# A nanobody against a germin-like protein

The nanobody covers a largely hydrophobic patch of strands on a Nicotiana germin-like protein, bordered by loops that carry a few charged residues. All structures and outcomes here are predictions drawn from modelled interfaces; none is measured.

Target: MGIAQLGVPNIFGTRIGVADVFNMPGLNTQGVSMARVDFDRDGLDPPYTHPRATEIIFVKEGALVAGFITTDNVFVNKLITKGEVFVFPRGLIHFQFNIGRGNATIIVAFNSQNPGVQLIAISMFASRPQILEEVVAR

Starting binder: EVQLVESGGGLVQAGGSLRLSCVASGISLDGNLLAWYRQPPGNERDWVATIILQYPVYADSVKGRFTVSRDNAKNTLYLQMNSLEPEDTATYYCWDSKSKIWGQGTLVTVSS

Folding the sequences together gives this model.
């Protein structure tokens, strides 16, 4: 099993293949994991945090905006293309957005076998973003 | 039904300014990644600017001249375009990351 095999796109237009301790038990106690993210045109990795890991990405194909927000509310961002690398410090809100005319692909590495993910906008209300946005009564 | 409606386009002389608006109905824009794209005549749609929360990012070709902003109370995305040049001539579209819909577009023509 590997991360080259990806599922259907999520509602943000991305396909994510993850190699972490839950699907590759050989990673247990090794302190690393990886992912591959494929972006459709206009695909988004939405603002989220990895509470247990720093994330480094490598752009395999395409052009993206990558950014994170510091604890002082400073927005650090860069337009990155094939061959470039970007680092998202542990716990910071971050995102990637495909700005190119075609698909984009990144390879992701984490310094944790189980980085965790918490979506910023979605976690405030529900596990289903579309339902959260349209119908959720308060 | 969810709709995005762009407005504010028109004919302007080079060096001029325009402010585009994109009003959403049927969906809240609050918390969404929002973007402006443009489609020059005879060309593909190109990314112009994105706003994530309150943080903007711009294509190099418009950086320093265009400003994207949002007004969540009015459910509206704005694009302030200054120092317009003929190459800015295009139909401008807004895009919302949650609904993934496009508006009808608003035409901007910059004459020399």
């Amino acid at each position: 099993m590997g991360i080259a095999q990806l599922g259907v796109p999520n509602i943000f237009g991305t396909r994510i293949g993850v190699a972490d301790v839950f699907n590759m038990p050989g990673l247990n106690t090794q302190g690393v994991s990886m992912a591959r993210v494929d972006f459709d045109r206009d695909g988004l990795d939405p603002p989220y945090t990895h509470p247990r890991a720093t994330e480094i990405i490598f752009v395999k194909e395409g052009a993206l905006v990558a950014g994170f927000i510091t604890t002082d509310n400073v927005f650090v961002n860069k337009l990155i293309t094939k061959g470039e690398v970007f680092v998202f410090p542990r716990g910071l809100i971050h995102f990637q957005f495909n700005i190119g005319r075609g698909n984009a692909t990144i390879i992701v590495a984490f310094n944790s076998q189980n980085p965790g993910v918490q979506l910023i906008a979605i976690s405030m209300f529900a596990s289903r973003p579309q339902i959260l946005e349209e119908v959720v009564a308060r | 039904e969810v709709q995005l409606v762009e407005s504010g386009g028109g004919l302007v002389q080079a060096g001029g300014s325009l402010r585009l608006s994109c009003v959403a109905s049927g969906i809240s824009l609050d918390g969404n990644l929002l973007a402006w794209y443009r489609q020059p005549p005879g060309n593909e749609r190109d990314w112009v600017a994105t706003i994530i929360l309150q943080y903007p990012v711009y294509a190099d070709s418009v950086k320093g001249r265009f400003t994207v902003s949002r007004d969540n109370a009015k459910n509206t995305l704005y694009l302030q375009m200054n120092s317009l040049e003929p190459e800015d001539t295009a139909t401008y579209y807004c895009w919302d990351s949650k609904s993934k819909i496009w508006g009808q577009g608003t035409l901007v023509t910059v004459s020399s």

Numbering runs sequentially along each chain rather than by an antibody scheme. At the start, binder L33, I52 and Y55 lie across target L44, P47, I69, F75, F95 and F97. In the binder's framework, Y37 hydrogen-bonds to target D42, and D46 pairs with target R101. Each trial modifies the template, meaning the best design so far.

## The hydrophobic face

Trial 1 scores I52→W + K98→I, and the predicted verdict is beneficial. The broad indole keeps isoleucine's contacts with target P47 and F95 and also reaches I69 and I93. Binder position 98, previously without a steady partner, now meets target F12. Either replacement could help by burying nonpolar surface, and both enter the template.

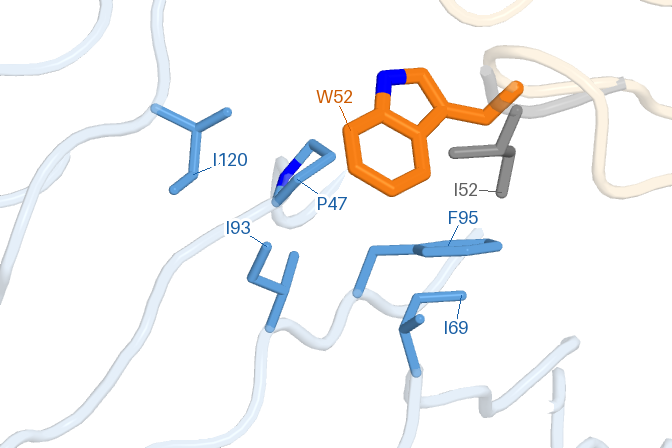
I52→W near target P47, I69, I93 and F95, with the old side chain gray, the new one orange and the target's residues blue. Throughout, dashed lines are the polar contacts of just the one model drawn; the description keeps to bonds found in a majority of the models.

In trial 2, the L33→F variant is predicted to engage the target more strongly than the template. This CDR1 position touches target L44, F95 and F97 before and after, so the ring probably fits the same aromatic surroundings better. It is kept.

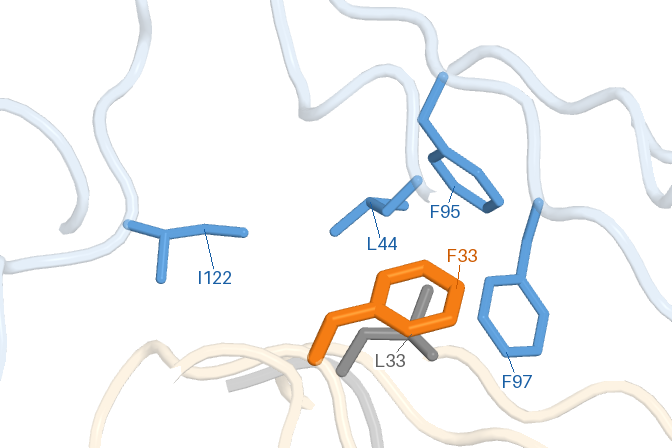
L33→F beside target L44, F95 and F97.

Trial 3 brings V57→A, and predicted affinity improves. Valine in CDR2 rests against target V65, F75 and N77, whereas alanine hardly reaches them. The contacts do not explain the gain, though relief of crowding is possible. Alanine stays.

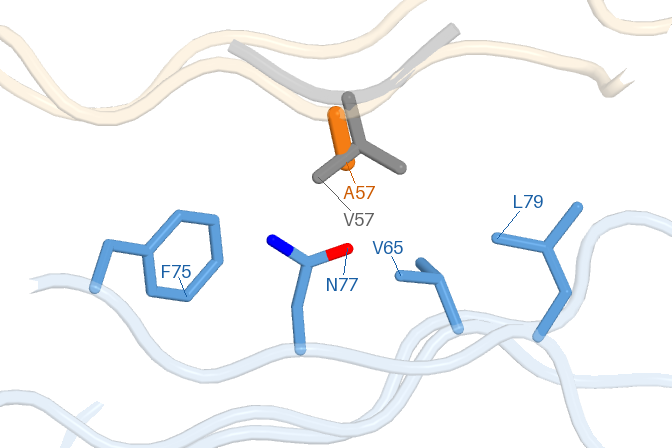
V57→A beside target V65, F75 and N77.

Adding G31→K + T50→I + P56→G + S97→L in trial 4 should make binding tighter. Binder K31 reaches target S123, and I50 adds target F95 to threonine's contact with F97. Binder L97 settles against target F12 and L44, where serine only grazed the latter, while position 56 remains marginal. Two polar side chains becoming hydrophobic suits this surface, but no replacement is isolated. All four carry forward.

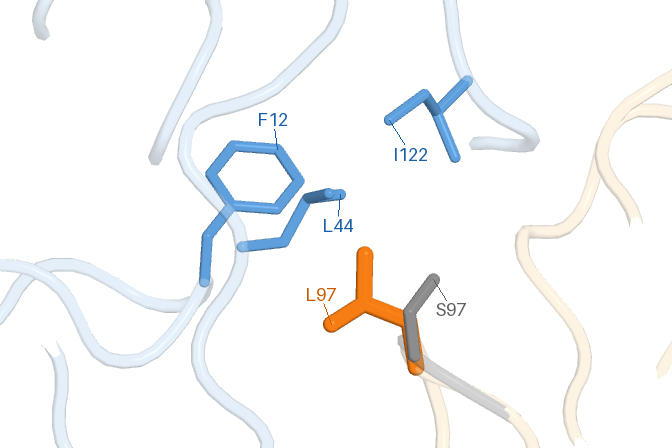
S97→L beside target F12, L44 and I122.

## CDR1 and CDR3 around target L44

For F33→W + Y55→F + A57→V + S99→G, trial 5, the computed verdict is strongly detrimental. No reliable binding arrangement emerges, so new contacts cannot be read. Tryptophan may crowd target L44, F95 and F97, and binder F55 lacks the hydroxyl with which the template's tyrosine can bond to target N73.

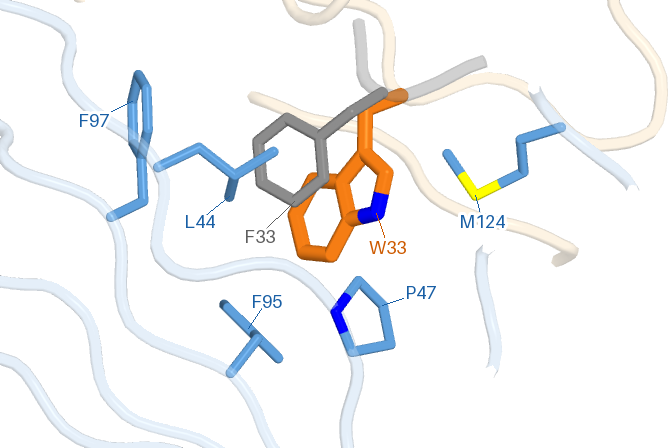
F33→W with target L44, P47, F95 and F97.

The I27→W + L97→F variant of trial 6 is expected to bind far less strongly than the template. Binder position 27 has no steady contact either way. The ring at 97 keeps target L44 but trades target F12 for F97, which binder F33 and W95 both lose. It may be displacing its neighbours.

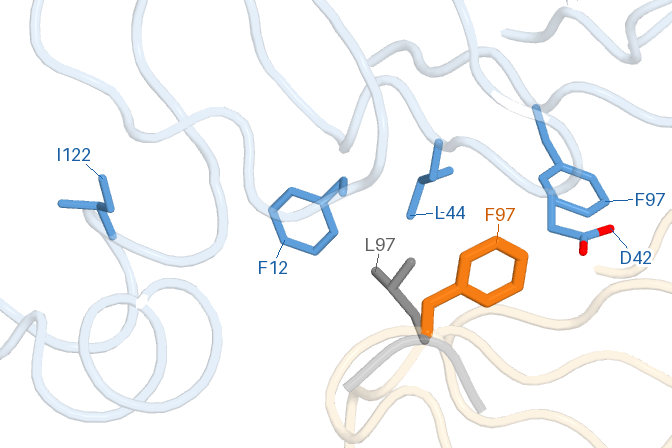
L97→F beside target F12, L44 and F97.

Trial 7 brings I27→Y + S28→D + F33→Q + I98→V, and predicted affinity falls sharply. None of the new side chains holds a steady contact. Glutamine gives up target L44, F95 and F97, and valine gives up target I122, so lost hydrophobic packing is a likely cause.

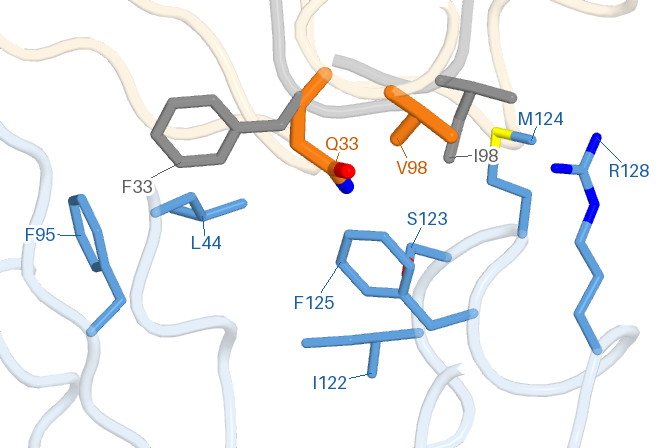
F33→Q + I98→V with target L44, F95 and I122.

## CDR2 over the strands

Adding I50→T + W52→I in trial 8 should make binding much weaker. Threonine loses target F95 and only brushes F97. Isoleucine at 52 touches target F95 alone, whereas the template's tryptophan spans target P47, I69, I93 and I120. The binder shifts, plausibly because these smaller side chains no longer fill the space.

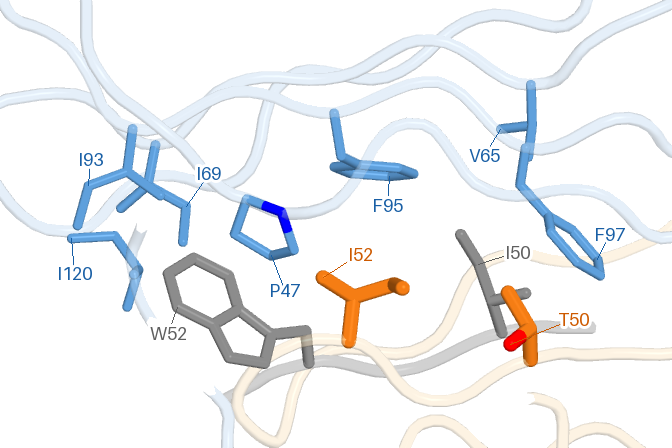
I50→T + W52→I among target P47, I69, I93, F95 and F97.

Trial 9 scores N32→T + Y55→M, with a strongly detrimental prediction. Methionine preserves tyrosine's packing against target I69 and F75 but drops the hydrogen bond to N73. Threonine loses asparagine's light touch on target I122 and S123. Central contacts also rearrange, so the missing bond may be only part of the cost.

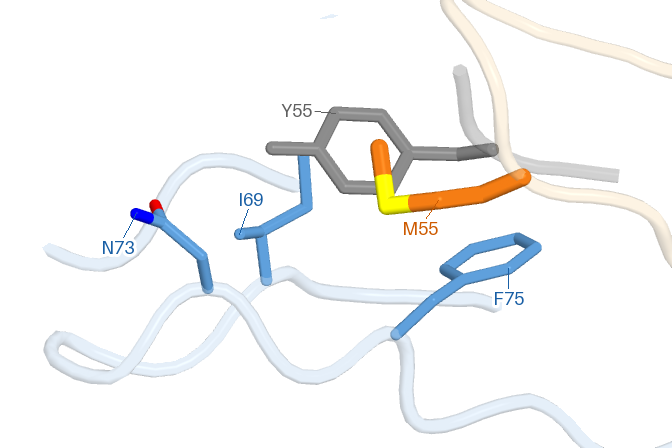
Y55→M beside target I69, N73 and F75.

In trial 10, the W52→V variant is modelled as engaging the target less strongly than the template. Valine reaches only target F95, abandoning the indole's wide footprint, and the binder moves. This single replacement supports the idea that position 52 needs a large surface.

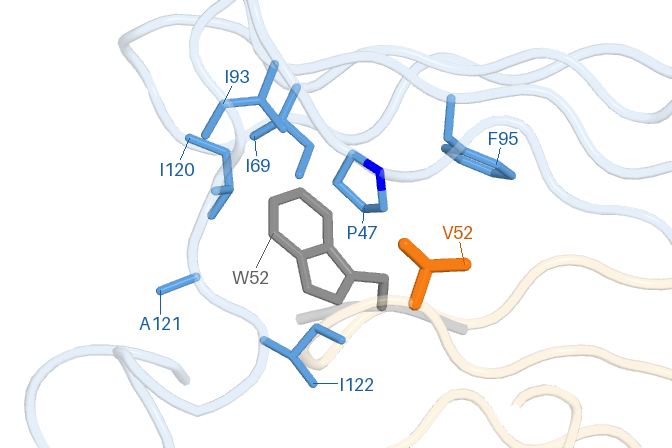
W52→V among target P47, I69, I93, F95 and I120.

With F33→L + I50→T + Y55→I + I98→S in trial 11, predicted affinity is far worse. The model finds no dependable placement for the binder. The replacements shrink or make polar the side chains facing target F75, F95, F97 and I122, which probably removes too much packing at once.

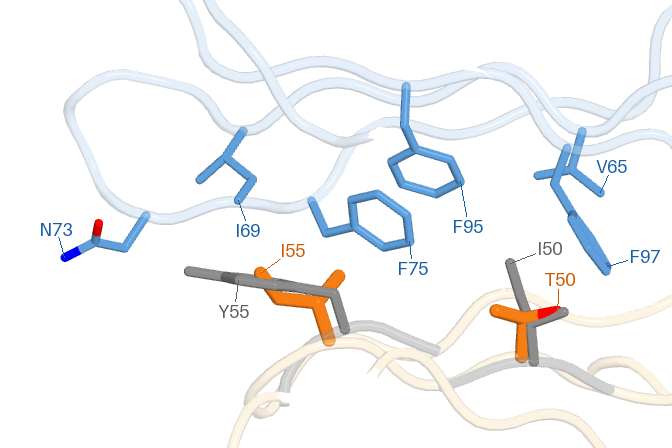
I50→T + Y55→I with target I69, N73, F75, F95 and F97.

## The CDRs along the bordering loops

Adding L97→G in trial 12 should weaken binding. Leucine in CDR3 bridges target F12 and L44, while glycine barely grazes F12. With no other contacts changing, the simplest reading is that leucine's own packing matters.

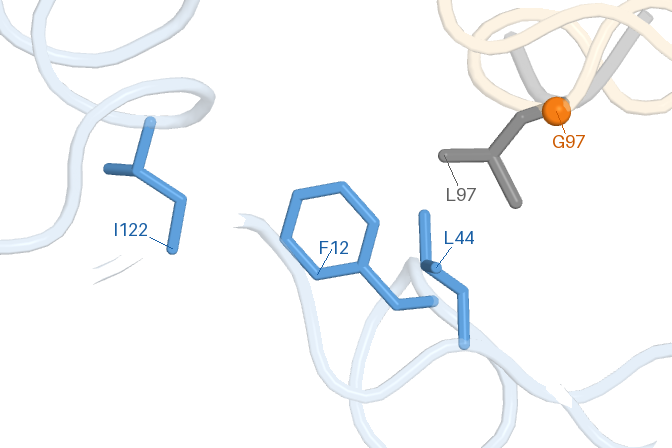
L97→G beside target F12, L44 and I122.

Trial 13 scores I27→L + S28→V + Y55→W + S99→T, and the predicted verdict is detrimental. Tryptophan retains target I69 and F75 and hydrogen-bonds to the backbone of N73; the other new residues have no steady partners. Although that looks reasonable locally, binder F33, I50 and L97 each lose an aromatic partner, which may account for the decline.

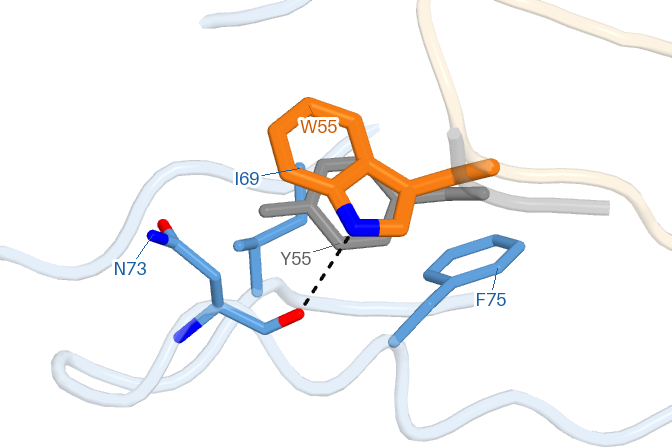
Y55→W beside target I69, N73 and F75.

The G26→F + N32→Y + F33→E + I98→Y variant of trial 14 is predicted to engage far less strongly than the template. In a shifted pose, binder Y32 finds target S127 and R128, Y98 exchanges target I122 for F12, L44 and M124, and binder F26 stays free. Glutamate at 33 touches only target P47. Putting a charge where phenylalanine sat in the hydrophobic centre likely outweighs the peripheral gains.

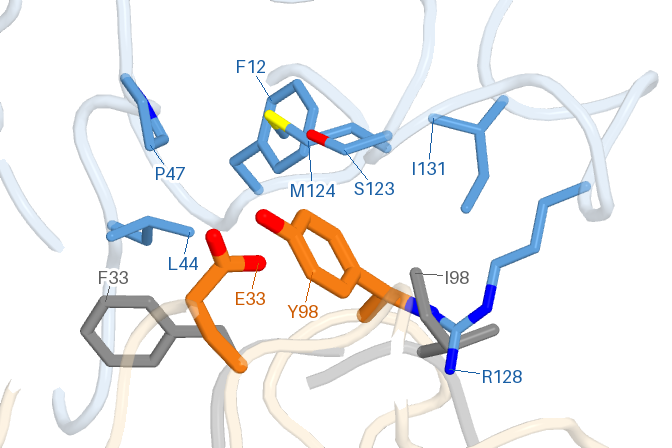
F33→E + I98→Y with target F12, L44, P47 and M124.

Trial 15 brings L97→Y, and computed affinity worsens greatly. Tyrosine keeps target L44 but loses F12, while binder F33 and W95 come off target F97. This echoes trial 6 without a second replacement, suggesting that an aromatic ring fits poorly here.

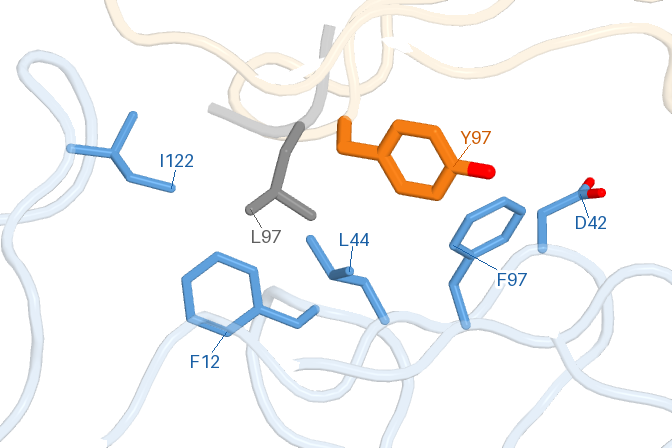
L97→Y beside target F12, L44 and F97.

Adding S28→D + I50→F + Y55→R + L97→W in trial 16 should make binding much weaker. Binder D28 has no steady contact, and F50 trades target F97 for V65. Arginine bonds to target N73 but loses I69; tryptophan bonds to the backbone of target D42 but loses F12. These hydrogen bonds apparently cannot make up for the disturbed packing.

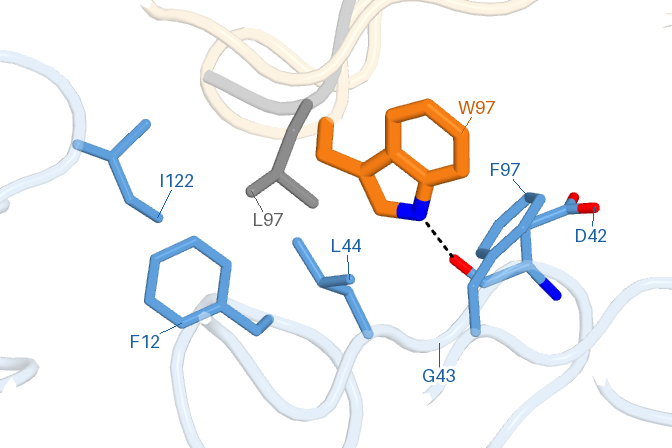
L97→W beside target F12, D42, L44 and F97.

For S99→A, trial 17, the predicted verdict is detrimental. Neither side chain steadily touches the target, so direct contacts offer no explanation. The pose shifts, with binder F33 losing target F97 and binder I50 losing target F95. Serine may support the shape of CDR3, but those same losses follow several unrelated replacements and deserve cautious reading.

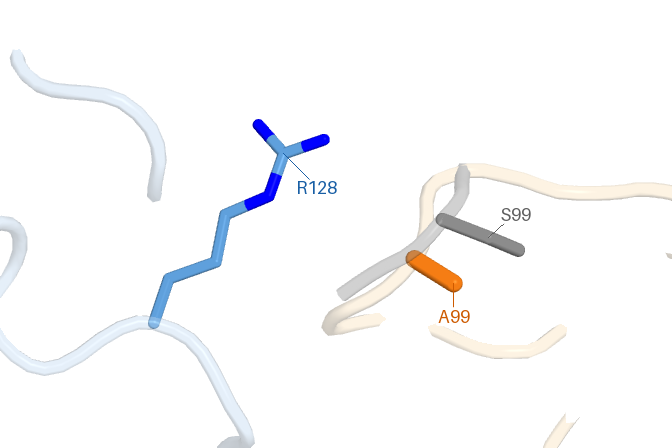
S99→A with target R128.

## The whole interface

The best design is the template from trial 4, predicted to bind far better than the start and with a confidently modelled interface. It carries G31→K + L33→F + T50→I + I52→W + P56→G + V57→A + S97→L + K98→I.

Final binder: EVQLVESGGGLVQAGGSLRLSCVASGISLDKNFLAWYRQPPGNERDWVAIIWLQYGAYADSVKGRFTVSRDNAKNTLYLQMNSLEPEDTATYYCWDLISKIWGQGTLVTVSS

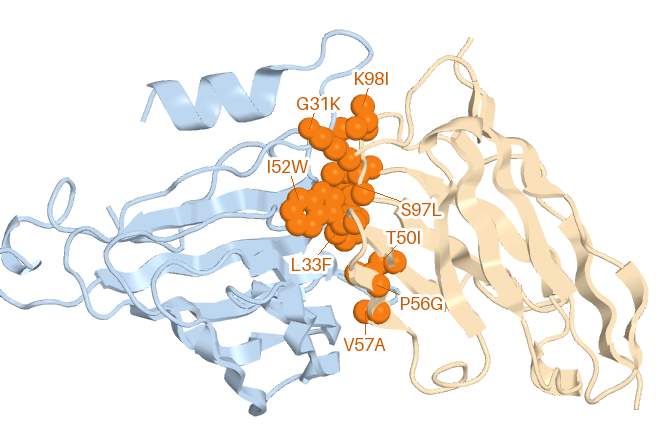
The final complex, with the target pale blue, the binder pale orange and the side chains that differ from the start as orange spheres.

The predictions favor hydrophobic side chains sized to their sites: phenylalanine at binder 33 over target L44, F95 and F97, a broad tryptophan at 52, and leucine at 97 between target F12 and L44. Single replacements support each of these, as well as a small alanine at 57 and serine at 99. Binder I50, I98 and Y55, whose ring packs while it bonds to target N73, also appear suitable, though they are tested only in combinations.

Around this centre, binder Y37, E44 and D46 make polar contacts with target D42, R41 and R101 respectively, and binder W47 and W95 add packing; none of these is varied. The predictions disfavor polar or charged residues at binder 33, smaller residues at 52, and either glycine or an aromatic ring at 97. They favor preserving the central packing over collecting extra contacts at the rim.